Nanobody design against ComFB

A histidine, next to a tryptophan on the same helix, marks a largely helical site on competence protein ComFB from Piscirickettsiaceae, the target here.

Target sequence: MAMDTVHNYYERLIFNEIKEKYGDNIDENQAADMACIALNRIAPRYIRYDIDMSFYMSTDEHWEIQKRVTKAVKKAYKKVKD

Starting nanobody: QVKLQQSGGGLVQPGGSLRLSCAASESISSALSAGWYRQAPGNQRELVATINKIGVIKYADSVKGRFTISRDNAKNTVYLQMNNLEPGDTAVYYCNLIYFNSDGVPVFYWGQGTQVTVSS

Folding the sequences together gives this model.
Amino acid sequence: MAMDTVHNYYERLIFNEIKEKYGDNIDENQAADMACIALNRIAPRYIRYDIDMSFYMSTDEHWEIQKRVTKAVKKAYKKVKD
Amino acid sequence: QVKLQQSGGGLVQPGGSLRLSCAASESISSALSAGWYRQAPGNQRELVATINKIGVIKYADSVKGRFTISRDNAKNTVYLQMNNLEPGDTAVYYCNLIYFNSDGVPVFYWGQGTQVTVSS
Repeated sequence: MAMDTVHNYYERLIFNEIKEKYGDNIDENQAADMACIALNRIAPRYIRYDIDMSFYMSTDEHWEIQKRVTKAVKKAYKKVKD
Repeated sequence: QVKLQQSGGGLVQPGGSLRLSCAASESISSALSAGWYRQAPGNQRELVATINKIGVIKYADSVKGRFTISRDNAKNTVYLQMNNLEPGDTAVYYCNLIYFNSDGVPVFYWGQGTQVTVSS
């Protein structure tokens, strides 16, 4: 269904950051809580296809997005460990 | 797991030229973006040049007209041609490639760094 393609660009980035940086230190419920916290800290970008953004971005734009994700997930981790 | 091997660089006089190379272990035609960054002692790493998936090129203002980014898909190599070098271009230069990982997430790969020194 076409509506199923609608998503926030940051979702996969945040899920990947949580898994790769914090996965050994958290359970599934904490990971889900972190995802919610981090997603709520970044203004959402709703799109249908990731390649429509990713192919047009320069390296510096990719880097700025990654910095936002890293910061939001770090703050989320601190919150679930308090 | 993409490995980047840099070469080129060294000591050059003001006004001279150097060409930096960055060879990738994976096809560079698959990369979302390729770029060159530099870092002088005590400074943050700064963008020098980038080329994205659709071929759009950007340069830092300080290098426009002097530096040229290019790629050779057959050799899986990204280049930075540096002409009319100035002492302010002295830095460690890093190449960068961005690929999708298996989850469809852009991942950054960095070369080891190449010293460029411009001095009389």

Every effect on binding described here comes from computation on modelled structures, not from experiment. Numbering runs sequentially along each chain, not by an antibody scheme. All swaps are in the nanobody. Each variant is made from and compared with the current lead, initially the starting design, and its swaps carry forward only if it takes over.

1. Is the Leu32Val and Pro106Thr variant predicted to bind worse than the current lead? Yes, it is worse. Leu32 in CDR1 rests against the target's Ser54, Phe55 and His62, and Pro106 in CDR3 also meets His62. The variant has no reliable placement, and either swap could be responsible.

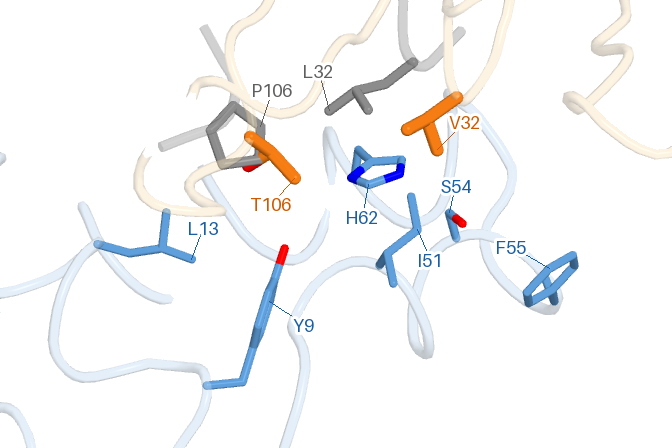
Leu32Val and Pro106Thr near target Ser54, Phe55 and His62, with old side chains gray, new ones orange and target residues blue. The close-ups each come from a single predicted structure, whose polar contacts are dashed; the discussion ignores those that don't recur across predictions.

2. Would Leu32Lys with Asn52Ile help or hurt the modelled interaction? It would hurt. Lysine brings charge to a largely nonpolar contact, while isoleucine cannot reproduce the hydrogen bond from Asn52 in CDR2 to the target's Tyr56 backbone. Both may contribute, though the resulting arrangement is uncertain.

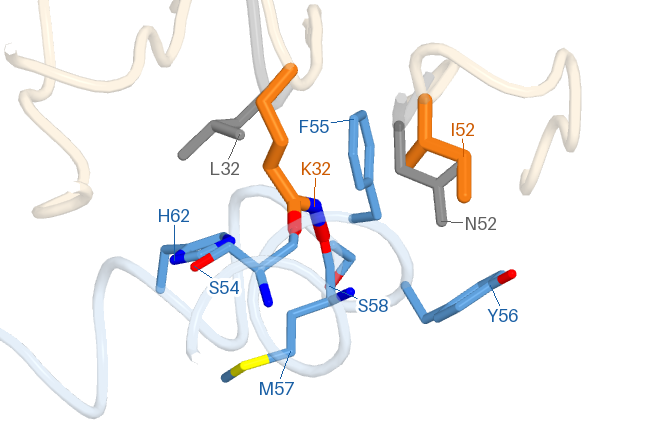
Leu32Lys and Asn52Ile near target Phe55, Tyr56 and His62.

3. Does Asn101Leu impair predicted binding? Yes, binding is impaired. Asn101 in CDR3 hydrogen-bonds to the target's Asn16. Leucine is similar in size but lacks the amide, which probably matters, although no dependable complex emerges to confirm it.

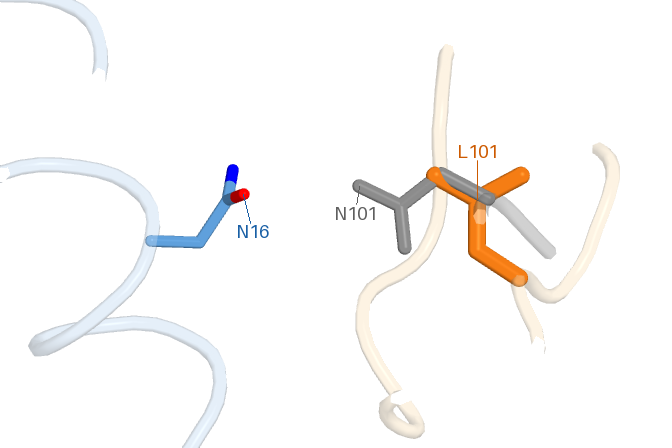
Asn101Leu, overlaid on the earlier pose, beside target Asn16.

4. Is Val105Met expected to bind less well than the current lead? Yes, less well. Val105 in CDR3 nestles against Arg12, Leu13 and Asn16 on a target helix. The variant's position is unresolved, but long, flexible methionine may fit poorly where compact valine sits.

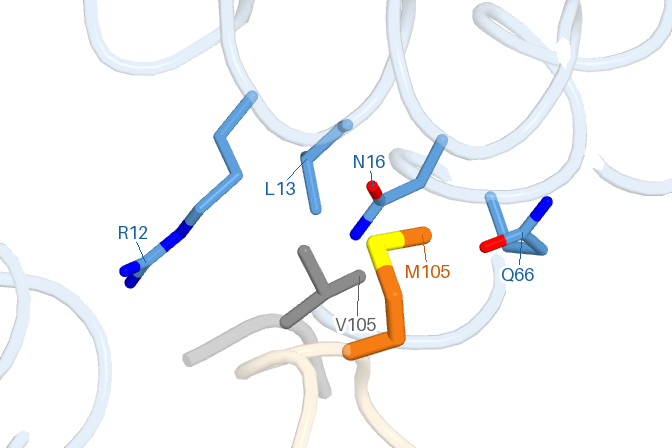
Val105Met near target Arg12, Leu13 and Asn16.

5. Would Asn52Pro with Lys58Phe help or hurt predicted binding? Hurt. In CDR2, Asn52 bonds to the target's Tyr56 backbone, while Lys58 only grazes the target's Ser58. Proline removes the amide and constrains the loop, and phenylalanine trades charge for bulk. With no credible docking, their effects cannot be separated.

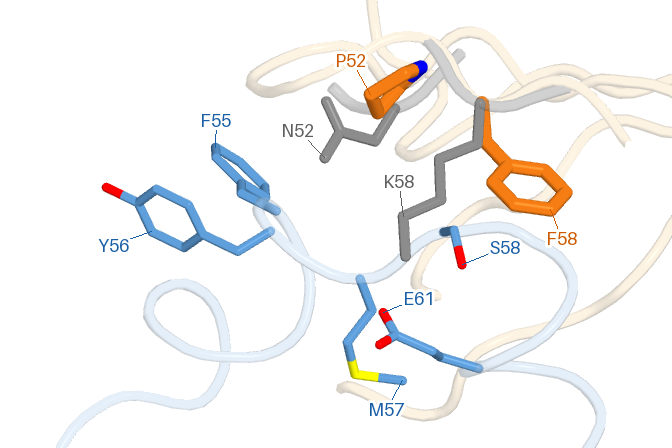
Asn52Pro and Lys58Phe, overlaid on the earlier pose, near target Tyr56 and Ser58.

6. Does Phe108His weaken binding in the model? Yes, it does. Phe108 in CDR3 lies against the target's His62, Trp63 and Gln66. Histidine keeps a ring but is more polar, so this patch may prefer a greasy partner. The new contacts cannot be established.

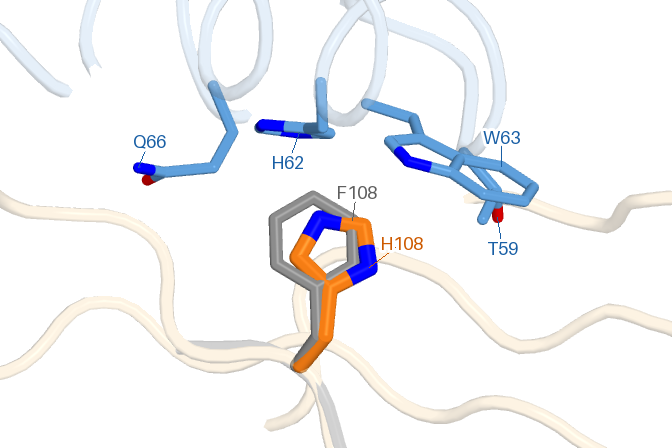
Phe108His, overlaid on the earlier pose, near target His62, Trp63 and Gln66.

7. Is Ile98Val predicted to bind worse than the current lead? No, it is better, and becomes the lead. Ile98 in CDR3 touches the target's Thr59 and His62, whereas valine, one carbon smaller, keeps only His62. Relief of crowding is possible, but the contacts alone do not explain the gain.

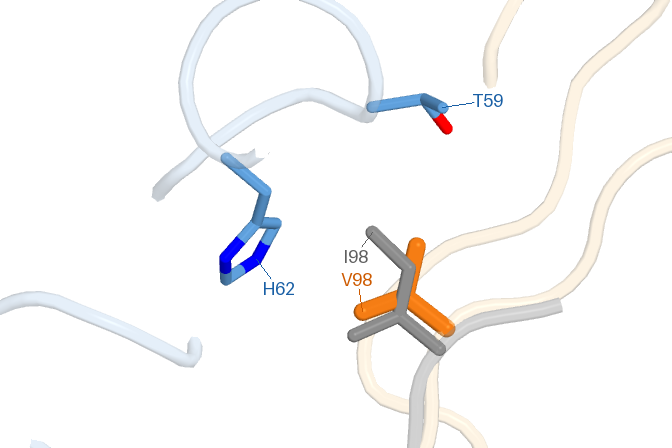
Ile98Val beside target Thr59 and His62.

8. Would Leu32Ile help or hurt the computed interaction? It would hurt badly. Isoleucine matches leucine's size and greasiness but branches nearer the backbone. The model no longer settles on a complex, suggesting that the fit against the target's Ser54, Phe55 and His62 depends on shape.

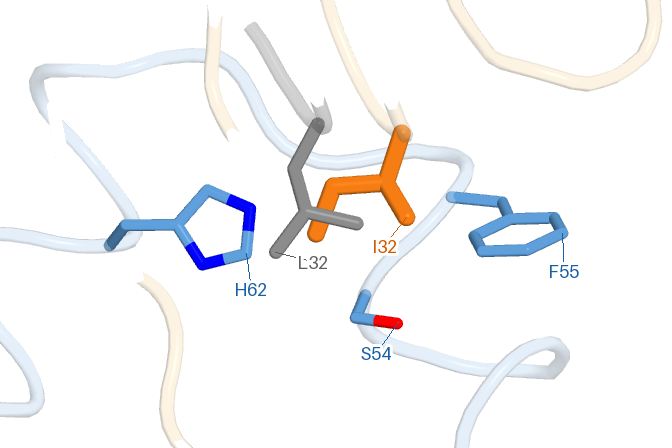
Leu32Ile near target Ser54, Phe55 and His62.

9. Does Ala34Val with Asn52Asp impair predicted binding? Yes, binding suffers. Ala34 in CDR1 just brushes the target's Thr59, and valine adds bulk there. Aspartate keeps the shape of Asn52 but cannot donate a hydrogen bond to the target's Tyr56 backbone. Either might explain why placement becomes unreliable.

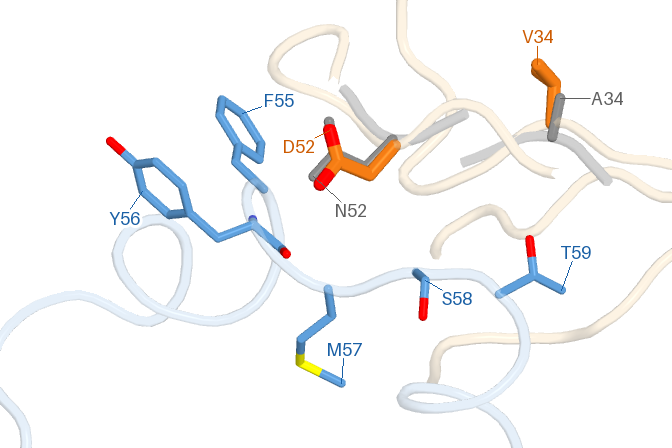
Ala34Val and Asn52Asp, overlaid on the earlier pose, near target Tyr56 and Thr59.

10. Is the Asp103Tyr and Phe108Ile variant worse at binding in the model? No, it is better, and takes over as lead. In CDR3, a salt bridge from position 103 to the target's Lys19 becomes a hydrogen bond. Ile108 keeps the target's His62 and Trp63 but gives up Gln66. Elsewhere, the nanobody's Ser33 gains contact with target Ser58, and its framework Tyr37 with target Asp60 and Trp63. The surfaces may settle closer, though neither swap can be credited alone.

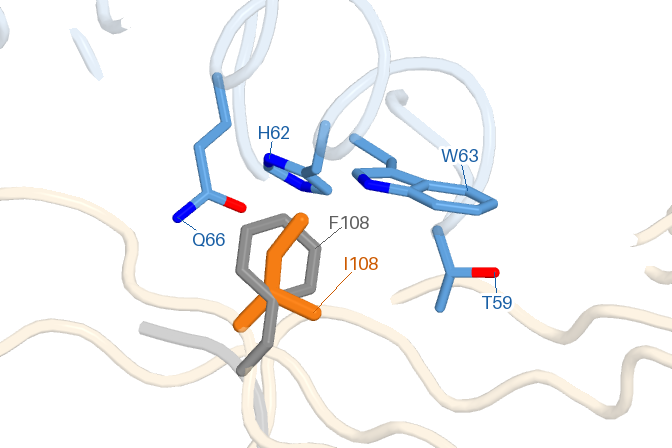
Phe108Ile near target His62, Trp63 and Gln66.

11. Would Gly35Ala with Ile108Tyr help or hurt expected binding? Hurt. Alanine in CDR1 presses on the target's Thr59, which glycine scarcely reaches. Tyr108 retains the target's His62 and Trp63 and adds a hydrogen bond to the His62 backbone. However, the nanobody's Tyr37 loses its backbone hydrogen bond and packing with target Asp60, along with its Trp63 contact. Added bulk may be holding the framework away.

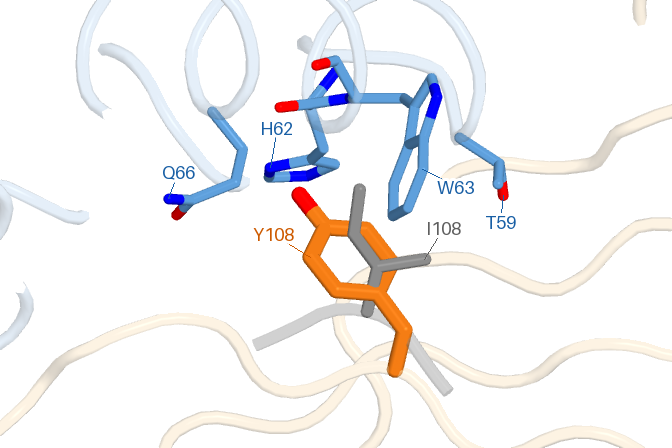
Ile108Tyr near target His62 and Trp63.

12. Does Leu32Tyr impair modelled binding? Yes, severely. An aromatic ring could in principle stack with the target's Phe55 or His62, but no trustworthy arrangement results. Tyrosine is probably the wrong shape for the space leucine fills.

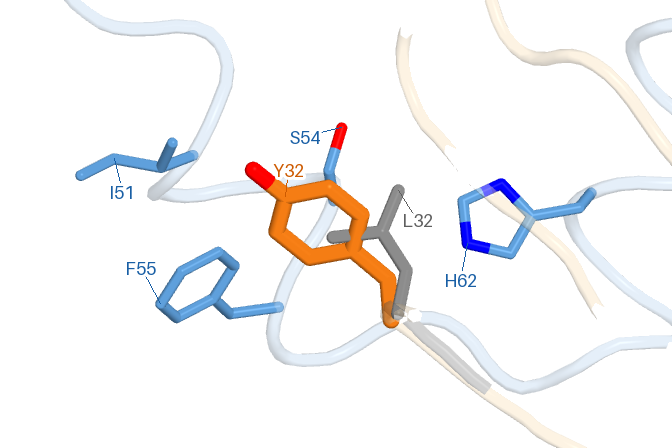
Leu32Tyr, overlaid on the earlier pose, near target Phe55 and His62.

13. Is Thr50Ala predicted to bind worse than the current lead? Yes, far worse. Thr50 in CDR2 leans on the target's Ser58 in this lead and hydrogen-bonds to Thr59 in the starting design. Alanine loses both bulk and the hydroxyl, which may explain why the complex becomes ill-defined.

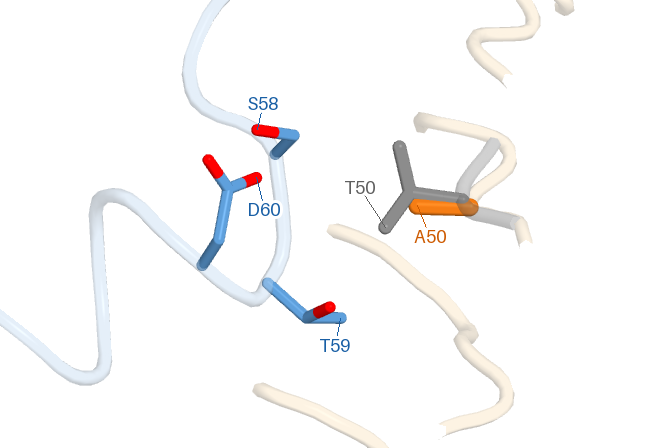
Thr50Ala, overlaid on the earlier pose, near target Ser58 and Thr59.

14. Would Leu32Phe help or hurt the predicted interaction? It would hurt greatly. Phenylalanine is nonpolar like leucine, yet finds no convincing fit against the target's Ser54, Phe55 and His62. Tyrosine's hydroxyl is therefore unlikely to be its only problem, and shape again seems decisive.

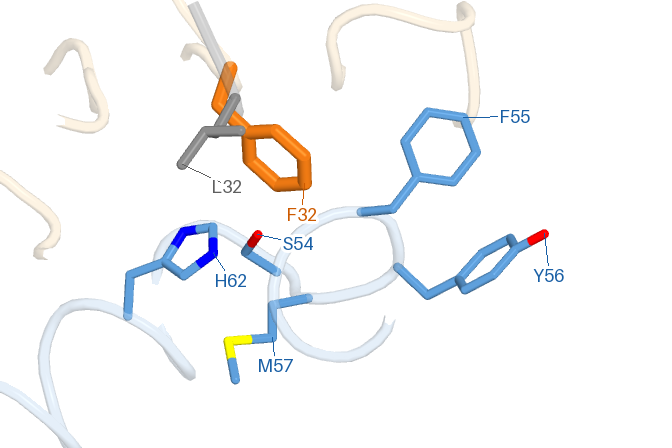
Leu32Phe near target Ser54, Phe55 and His62.

15. Does Ser33Ala impair computed binding? No, it improves binding greatly, making this the current lead. Alanine in CDR1 keeps serine's contact with the target's Ser58 and Thr59 but loses the hydrogen bond to the Thr59 backbone. The nanobody's Tyr37 also stops packing against target Asp60. These losses do not explain the gain, though burying the hydroxyl may cost more than its bond repays.

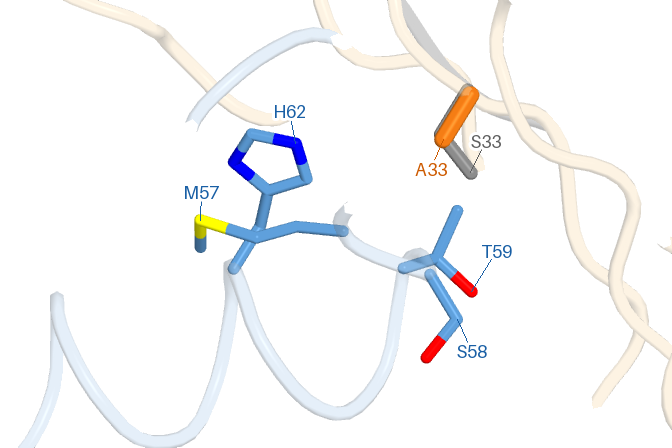
Ser33Ala beside target Ser58 and Thr59.

16. Is the Leu32Glu and Ile108Val variant expected to bind worse than the current lead? Yes, much worse. Glutamate brings charge to leucine's place beside the target's Phe55, and valine offers less surface to the target's His62 and Trp63. No firm binding mode emerges. Earlier results cast suspicion on position 32, but the swaps are not separated.

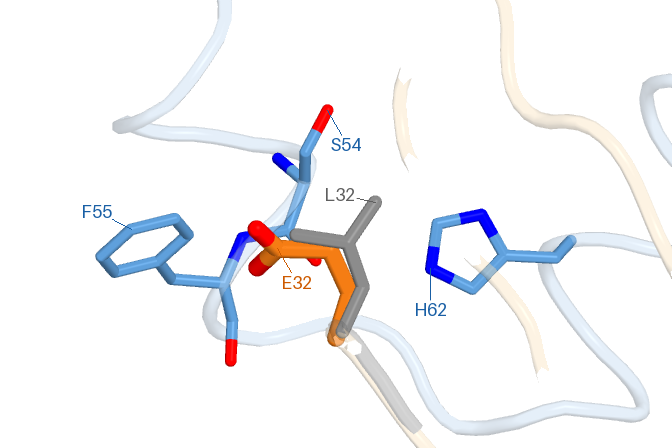
Leu32Glu, overlaid on the earlier pose, near target Ser54, Phe55 and His62.

17. Would Ile54Lys with Ile108His help or hurt modelled binding? Hurt, by a wide margin. Ile54 in CDR2 lies against the target's Tyr56, and Ile108 against its His62 and Trp63. Both swaps put polar groups at greasy contacts, a plausible cause, although the variant cannot be placed reliably.

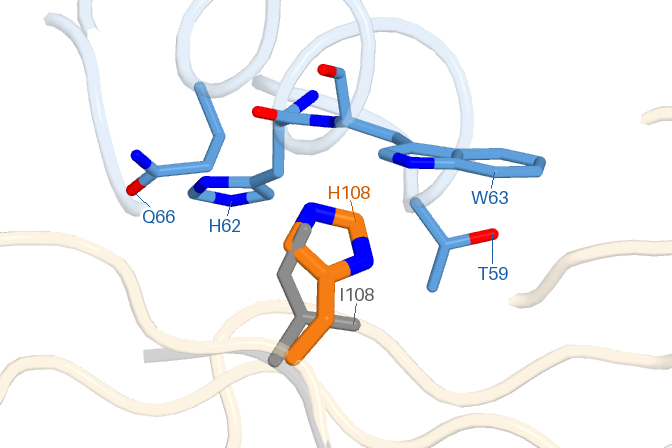
Ile108His, overlaid on the earlier pose, near target His62 and Trp63.

18. Does Thr50Ile with Lys58His impair predicted binding? Yes, sharply. In this lead, Thr50 touches the target's Ser58 and hydrogen-bonds to Thr59, while Lys58 hydrogen-bonds to target Ser58 and forms a salt bridge with Asp60. Isoleucine lacks the hydroxyl, and histidine is shorter than lysine and mostly uncharged. The polar network probably suffers, but the structure is uncertain.

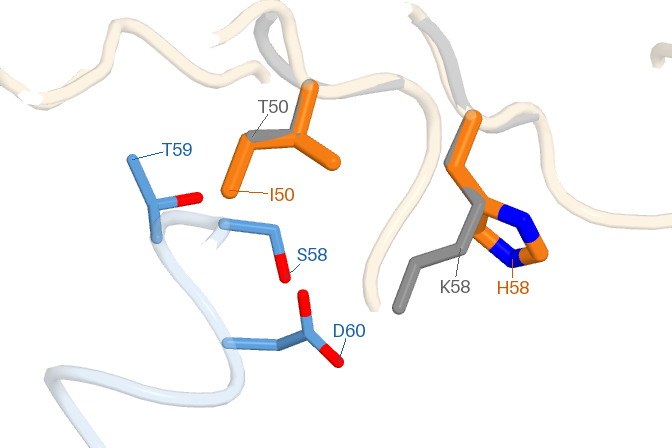
Thr50Ile and Lys58His, overlaid on the earlier pose, near target Ser58, Thr59 and Asp60.

19. Is Gly35Pro predicted to bind worse than the current lead? Yes, far worse. Gly35 makes only glancing contact with the target's Thr59. Proline adds bulk and restricts the backbone, so it may crowd the target or distort the nanobody. No clear complex emerges to tell which.

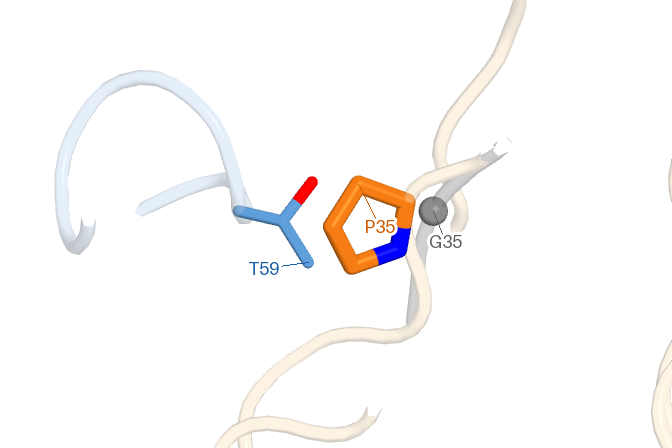
Gly35Pro, overlaid on the earlier pose, beside target Thr59.

The best design overall carries Ser33Ala, Ile98Val, Asp103Tyr and Phe108Ile. It is predicted to bind far better than the start, with a confidently modelled interface.

Final nanobody: QVKLQQSGGGLVQPGGSLRLSCAASESISSALAAGWYRQAPGNQRELVATINKIGVIKYADSVKGRFTISRDNAKNTVYLQMNNLEPGDTAVYYCNLVYFNSYGVPVIYWGQGTQVTVSS

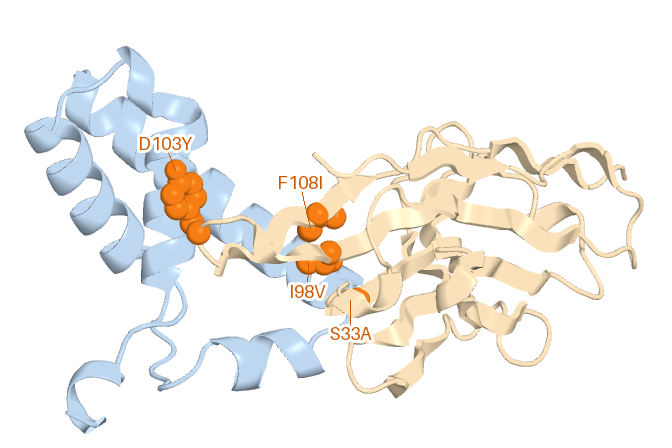
The final complex, with the target pale blue, the nanobody pale orange and side chains that differ from the start as orange spheres.

The predictions favor a binder that surrounds the target's His62 with modest nonpolar side chains: leucine at 32, which also meets Ser54 and Phe55, valine at 98, proline at 106 and isoleucine at 108, the last supported only as part of a pair. The target's Trp63 meets Ile108 and the framework's Tyr37, Arg45 and Trp110.

Along the target's Tyr56 to Asp60, the modelled interface relies on hydrogen bonding from the nanobody's Tyr37, Thr50, Asn52 and Asn96, plus the positive charge of Lys58, with small residues at 33 to 35. Near the target's Asn16, an amide at 101 and compact valine at 105 are preferred.

The predictions argue against replacing Leu32, even with isoleucine, and against histidine at 108, alanine at 50 or proline at 35. They also caution against adding hydrogen bonds for their own sake, since the large gain at position 33 comes with the loss of one.